# Fitting a helical minibinder to a bacterial aldolase

The starting design was a 67-residue minibinder that laid its first two helices against a largely helical patch of its target, bacterial 2-dehydro-3-deoxy-phosphogluconate aldolase.

Target sequence: MSLESITKSRLVPVAVIPSLSSALPLAEALMEAGLPHIEVTLRTDCALEAMRAICKEFPEMTIGAGTILDATVLPELVEMGVTFGVSPGLNPEVIEKAQSLDFQMIPGVITPGEVERGLSMGLKLLKFFPAEAAGGVKMLKALAGPYGHTSVQFVPTGGINAANAQPYLDLKITRAIGGSWFVDQKLVADGDFEQIKTLTRAAIKLATPN

Starting binder sequence: SEEEFEKKLLEDYKKQLFEFLKNGKAKAKDYETYFRILRRAFKNSPYRKEAEEVIKKVEEELKKLKR

The two are predicted to dock like this:
């Protein structure tokens, strides 16, 4: 399992890929900008094919599947070389199936009860989602208190952009932030990969100023 | 099948490149990106010659547009 590049950059690009032809140029742009990983959401008809194309052409890139709502897709993701999955919520059936496949899931949580359910299942990395709507940095900081001794870390995602990212990144429990502003669906659809590279480089600098 | 996937991938690239020609929004760098990706992705494919034909035709159309 290879989340090292995510930990190092502290960024997870969350991409909606609108057409199969966008997959490889987007992956190349991220790699060139210094971000050798991507979370591809399962919200478009071509998402699985897009991930398969990226896994085949860029085997060095770390590929995650987002918006996993049930367990039936997991074997196919493993087969094509996807290395982690992300879900908006914590569904024990999905987590248990993923564990049986030695496939890492990062489920979304908001409440102490959800965090504790994840911990009881052995999870140590959780998505805080939808971050801004759930109370933002204030809520995540409050969660840090009772769970700081547990090694749990979070990937805040939802409504985060360059203007509000820093307070999330300042929290020790934040492994990385998830965002789409530098891989915006419209930029991908328009094929504006030069702008995607520019925004990605700026996001990396923001998240890792050294 | 793998061949069916590669055919679908090529058809989608072709569609995108001709859409760029039709709407006029793509820059020279955008075409260069897609040409590089096509050559890389289809290098060892049974569709390699078809991919090169797509690139050639798009380049010919670009020369007509003088962009």
């Amino acid at each position: 399992m290879s989340l090292e590049s995510i930990t190092k950059s502290r960024l997870v690009p969350v991409a909606v890929i609108p057409s199969l032809s966008s997959a490889l140029p987007l992956a190349e742009a991220l790699m060139e900008a210094g971000l050798p990983h991507i979370e591809v959401t399962l919200r478009t008809d071509c998402a699985l094919e897009a991930m398969r194309a990226i896994c085949k052409e860029f085997p060095e890139m770390t590929i995650g599947a987002g918006t996993i709502l049930d367990a039936t897709v997991l074997p196919e993701l493993v087969e094509m070389g996807v290395t982690f999955g992300v879900s908006p919520g914590l569904n024990p059936e999905v987590i248990e199936k993923a564990q049986s496949l030695d496939f890492q899931m990062i489920p979304g949580v908001i409440t102490p009860g959800e965090v504790e359910r994840g911990l009881s299942m052995g999870l140590k990395l959780l998505k805080f989602f939808p971050a801004e709507a759930a109370g933002g940095v204030k809520m995540l900081k409050a969660l840090a208190g009772p769970y700081g001794h547990t090694s749990v870390q979070f990937v805040p995602t939802g409504g985060i952009n360059a203007a509000n990212a820093q307070p999330y990144l300042d929290l020790k429990i934040t492994r990385a932030i998830g965002g789409s502003w530098f891989v915006d669906q419209k930029l991908v659809a328009d094929g504006d990969f030069e702008q995607i590279k520019t925004l990605t480089r700026a996001a990396i600098k923001l998240a890792t100023p050294n | 099948s793998e061949e069916e996937f590669e055919k679908k991938l090529l058809e989608d690239y072709k569609k995108q490149l001709f859409e760029f020609l039709k709407n006029g929004k793509a820059k020279a760098k955008d075409y260069e990106t897609y040409f590089r990706i096509l050559r890389r992705a289809f290098k060892n494919s049974p569709y390699r010659k078809e991919a090169e034909e797509v690139i050639k035709k798009v380049e010919e159309e670009l020369k007509k547009l003088k962009r």

All structures and all effects of mutation described here were computed predictions rather than measurements.

On binder helix 1, E2 and E6 formed salt bridges with target K56, K8 paired with target E49, and F5 lay against target E49, R52 and A53. Farther along, binder L9, D12, Y13 and Q16 covered target L20, S21 and P25. On helix 2, Y34 and I37 also met target P25, while K29, R36 and R40 reached the target glutamates E194, E28 and E57, respectively. Each candidate was made from the best design so far, called the incumbent, and compared with it.

## The surface around target S21 and its flanks

K29D+Y34M was a predicted loss for binding. Binder K29 had rested against target E194, and aspartate put a negative charge beside that glutamate. The ring of binder Y34 had touched target S21, P25 and F193, whereas methionine reached only P25. Charge repulsion and reduced packing were both plausible causes, but the candidate could not separate them.

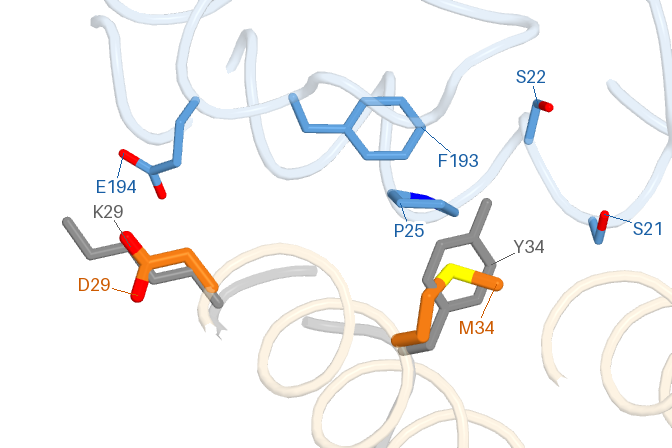
Binder K29D+Y34M near target S21, P25, F193 and E194, with old side chains gray, new ones orange and target residues blue. Only one of the repeated predictions is pictured each time, with dashes for its possible hydrogen bonds; the text counts only contacts that most of the models share.

The D12T+R40H candidate roughly matched the incumbent in modelled binding and was set aside. Threonine stayed against target L20 and S21 but lacked the aspartate's hydrogen bonds to them. Histidine still touched target E57, without the arginine's salt bridge, backbone hydrogen bond or contact with target F58. New interactions elsewhere, including a hydrogen bond from binder Q16 to target S21, may have offset these losses.

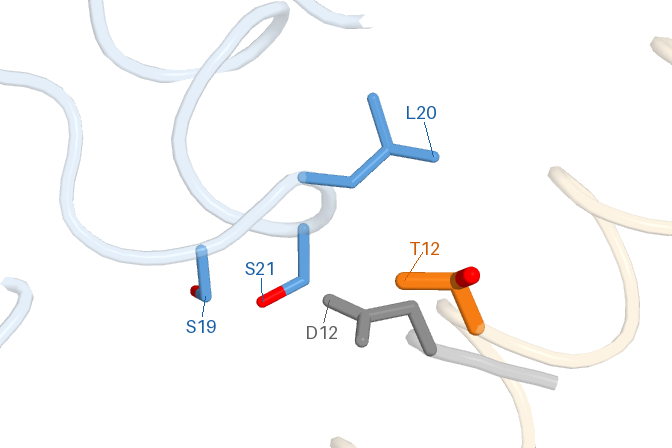
Binder D12T beside target S19, L20 and S21.

With Q16M+K29Y, the binder was predicted to bind far less strongly. Methionine lay against target S21 as glutamine had, and tyrosine kept the contact with target E194 while adding a hydrogen bond to it. These contacts did not explain so large a decline. Removing a positive charge near E194 or a polar group near S21 might have mattered, but neither mutation was tested alone.

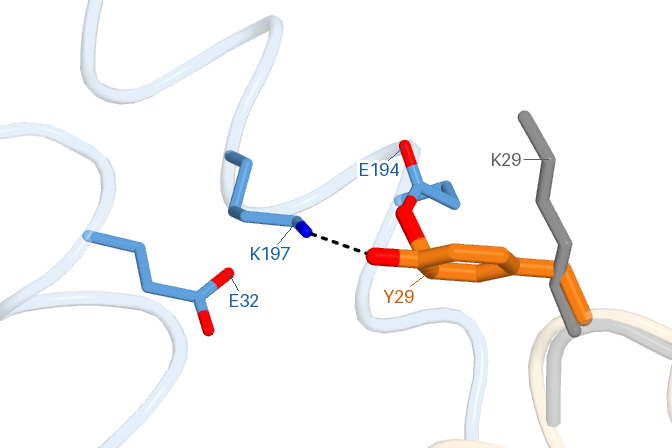
Binder K29Y with target E32, E194 and K197.

What D12Y produced in the prediction was essentially unaltered binding. Tyrosine touched only target L20, giving up the aspartate's hydrogen bonds and its contact with target S21. Meanwhile, binder Q16 gained a hydrogen bond to S21, and binder Y34 gained one to that residue's backbone. The aspartate's bonds thus appeared replaceable, perhaps because neighboring side chains could satisfy the same part of the target.

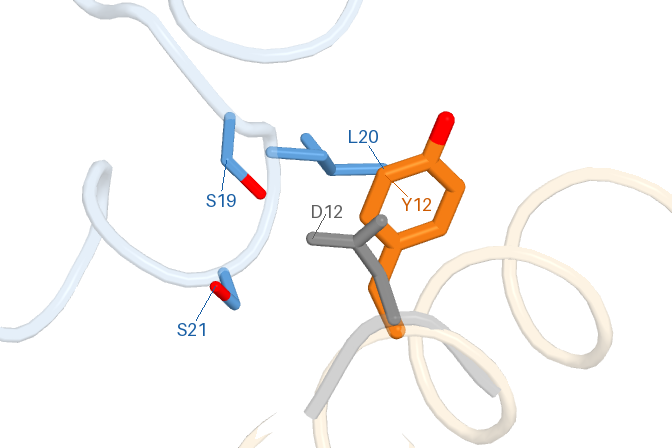
Binder D12Y alongside target S19, L20 and S21.

Had F5Y+L9Q been adopted, the target would have been held about equally tightly, according to the prediction. Tyrosine preserved the packing against target E49 and R52, lost that against A53, and added a hydrogen bond to the E49 backbone. Glutamine took over the leucine's contact with target L20. Making these two binder positions more polar brought no evident net benefit, and the starting design remained the incumbent.

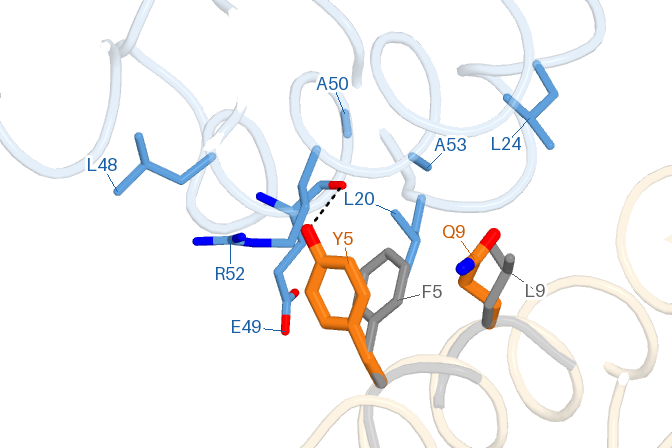
Binder F5Y+L9Q near target L20, E49, R52 and A53.

D12F+R40N, placed in the incumbent, seemed highly unfavorable to predicted binding. The candidate could not be positioned reliably on the target, so its contacts were unknown. Phenylalanine could not supply the aspartate's hydrogen bonds to target L20 and S21, and asparagine could not replace the salt bridge to target E57. Yet tyrosine at binder position 12 and histidine at 40 had been tolerated in separate candidates, so neither loss was a sufficient explanation alone.

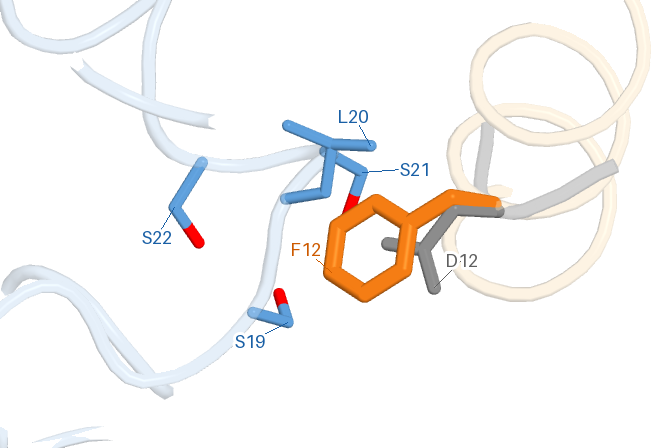
Binder D12F, laid onto the earlier design's pose, with target S19, L20, S21 and S22.

D12S was a computed gain for binding and was carried forward. Serine kept the packing against target L20 and S21 without the aspartate's hydrogen bonds, while binder Q16 bonded to S21 and binder Y34 to its backbone. The same new bonds had accompanied the neutral D12Y, so they could hardly account for the gain by themselves. Serine, the smallest residue tried here, may have fitted this stretch of target more comfortably than aspartate, threonine or an aromatic ring.

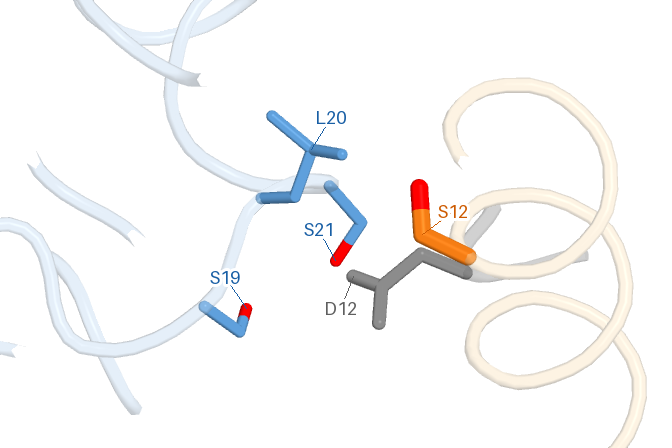
Binder D12S next to target S19, L20 and S21.

## Along binder helix 1

The F20M candidate outperformed the incumbent in predicted binding and replaced it, retaining D12S. Neither phenylalanine nor methionine at binder position 20 made a persistent contact with the target. Binder Y34 even lost its interactions with target S21 and F193, so the contacts did not explain the improvement. A flexible methionine might have altered how the binder's helices settled together, though that remained conjecture.

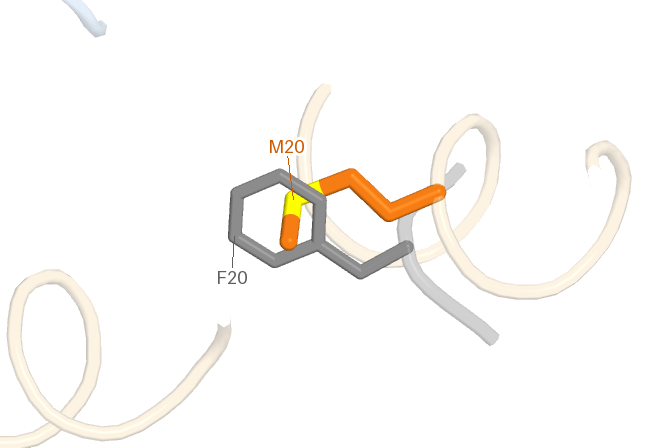
Binder F20M, with no target residue near enough to be drawn.

With K8R, the binder was expected to bind about as strongly as before. Arginine reproduced both the lysine's packing against target E49 and its salt bridge to that residue. Either long, positively charged side chain apparently suited the glutamate, and the incumbent kept its lysine.

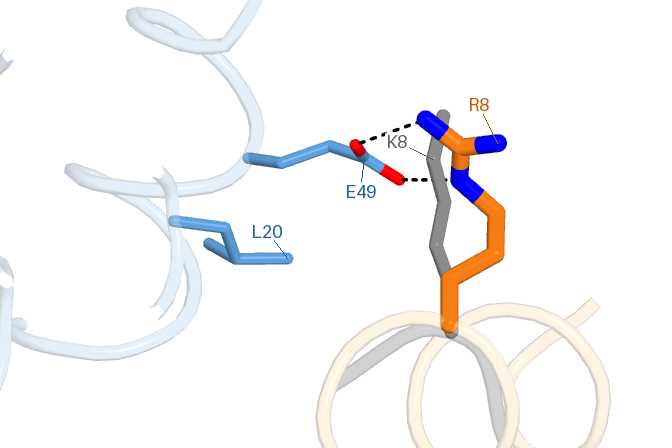
Binder K8R with target L20 and E49.

What F5Y+Y13K produced was much weaker predicted binding. No trustworthy arrangement of the complex emerged. In the incumbent, binder F5 had lain against target E49, R52 and A53, and binder Y13 against target S21. Because F5Y had been tolerated alongside L9Q, suspicion fell on the charge introduced at position 13, although the different background and the paired mutations left that uncertain.

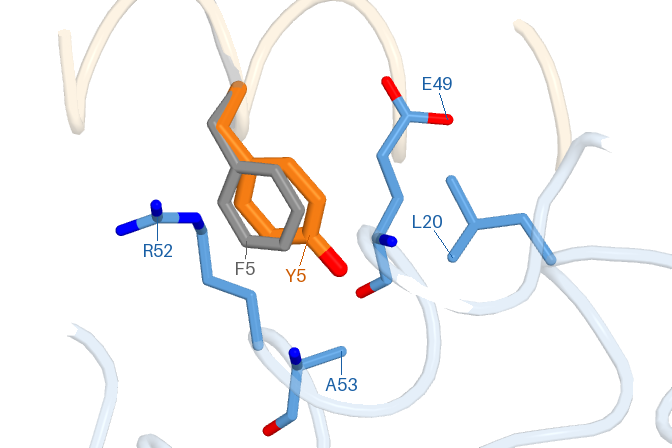
Binder F5Y, superimposed on the earlier design's pose, with target L20, E49, R52 and A53.

## Target L24 and the charged stretch from E49 to E57

Had I37W been adopted, the target would have been held more weakly, by the prediction. Isoleucine on binder helix 2 sat against target L24, P25 and E28. Tryptophan kept those contacts, extended to target E57 and F58, and hydrogen-bonded to E28. Helix 1, however, gained some interactions around target L20 and S21 while losing others, including the salt bridge from binder E6 to target K56 and the contact of binder F5 with target R52. The bulky ring may have shifted the whole binder, making its richer local packing a poor trade.

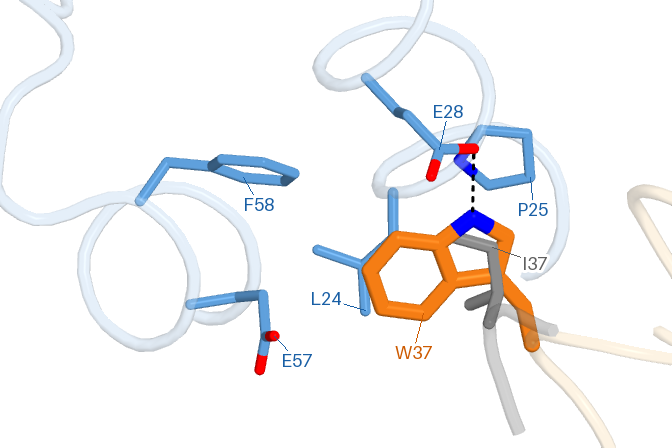
Binder I37W among target L24, P25, E28, E57 and F58.

E6V+A41R appeared strongly unfavorable to modelled binding. Valine gave up the salt bridge to target K56 and found no lasting contact in its place. Binder A41 had only grazed target L24 and E57, whereas arginine pressed against L24 and brought its positive charge near K56. Together the mutations removed an attraction to that lysine and added a likely repulsion, a reasonable explanation even though their separate shares were unknown.

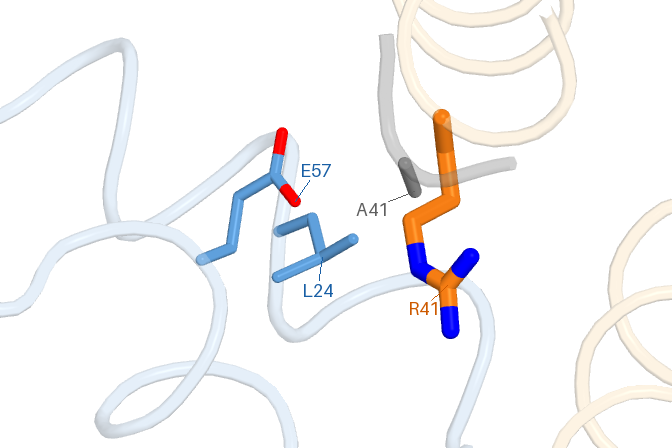
Binder A41R beside target L24 and E57.

F5E was a loss for predicted binding. Glutamate formed a salt bridge with target R52 but surrendered the phenylalanine's packing against target E49 and A53. This single mutation suggested that a broad ring, lying across alanine and the carbon portions of charged side chains, was worth more here than a new ion pair. The incumbent kept F5.

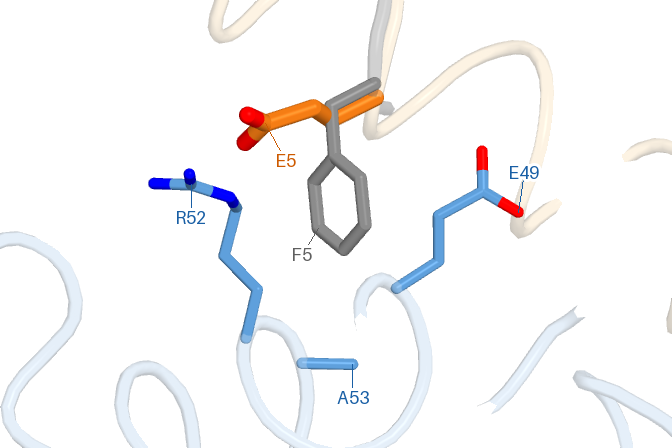
Binder F5E facing target E49, R52 and A53.

## The middle of the interface and the supporting helix

The Y13L+Q16K candidate surpassed the incumbent in computed binding, and both mutations joined D12S and F20M. Leucine maintained the tyrosine's contact with target S21 using a smaller, nonpolar side chain. Lysine also stayed against S21, but exchanged the glutamine's hydrogen bond there for one to the backbone of target A189. Elsewhere, binder S12 gained a hydrogen bond to the S21 backbone, and binder R36 packed against target E28. Lysine's reach and leucine's compactness may have improved the fit, but neither could be credited alone.

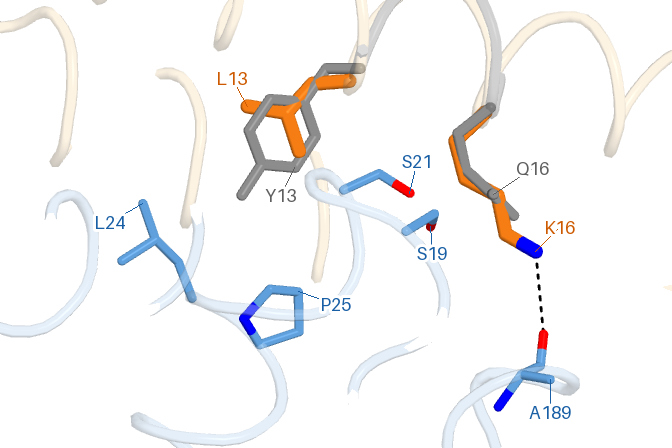
Binder Y13L+Q16K near target S21, L24, P25 and A189.

With V54I, the binder was predicted to hold the target about as strongly as the incumbent did. Position 54 lay on binder helix 3, where neither valine nor the slightly larger isoleucine made sustained contact with the target. This conservative mutation was not carried forward.

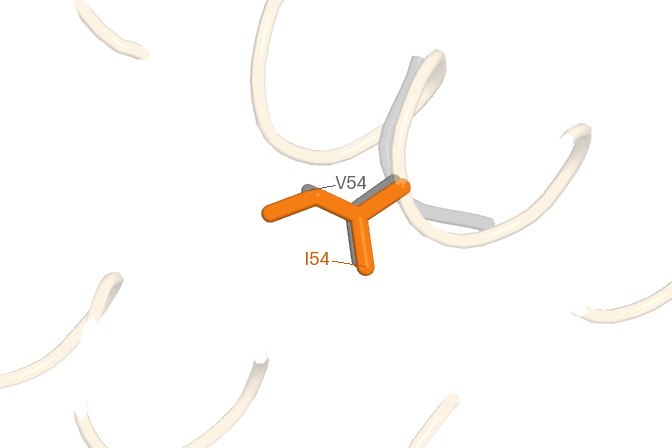
Binder V54I, with no target residue close enough to appear.

## What the target wants from a binder

The best design overall carried D12S+Y13L+Q16K+F20M. Its predicted binding was far better than that of the starting design, and its interface was modelled with confidence.

Final binder sequence: SEEEFEKKLLESLKKKLFEMLKNGKAKAKDYETYFRILRRAFKNSPYRKEAEEVIKKVEEELKKLKR

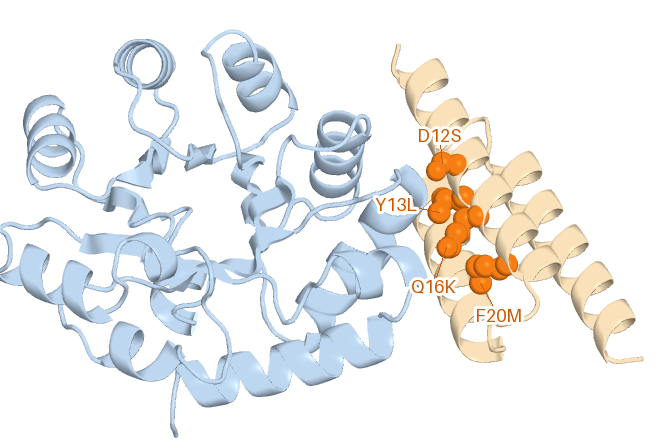
The whole final complex, with the target pale blue, the binder pale orange and the side chains that differ from the start shown as orange spheres.

At the center of the site, around target L20, S21, L24 and P25, the predictions favored modest, uncharged side chains: serine at binder position 12, leucine at 13 and isoleucine at 37. The leucine was favored together with lysine at 16, which reached the backbone of target A189. Binder L9, T33 and Y34 completed this packing. Away from direct contact, methionine was preferred to phenylalanine at binder position 20.

Around that center, the favored design kept an aromatic ring at binder position 5 and matched the target's charges. Glutamates at binder positions 2 and 6 faced target K56, and either lysine or arginine at 8 suited target E49. Binder K29 and R36 paired with target E194 and E28, while binder R40 bonded to the backbone of target E57 and rested against target F58.

The predictions argued against tryptophan at binder position 37 and glutamate at 5. Less directly, because the evidence came from paired mutations, they also discouraged like charges near target K56 or E194, lysine at binder position 13, and the combinations Q16M+K29Y and D12F+R40N. An added hydrogen bond or salt bridge was no guarantee of better predicted binding, and each had to be weighed against the packing and charge pairing it displaced.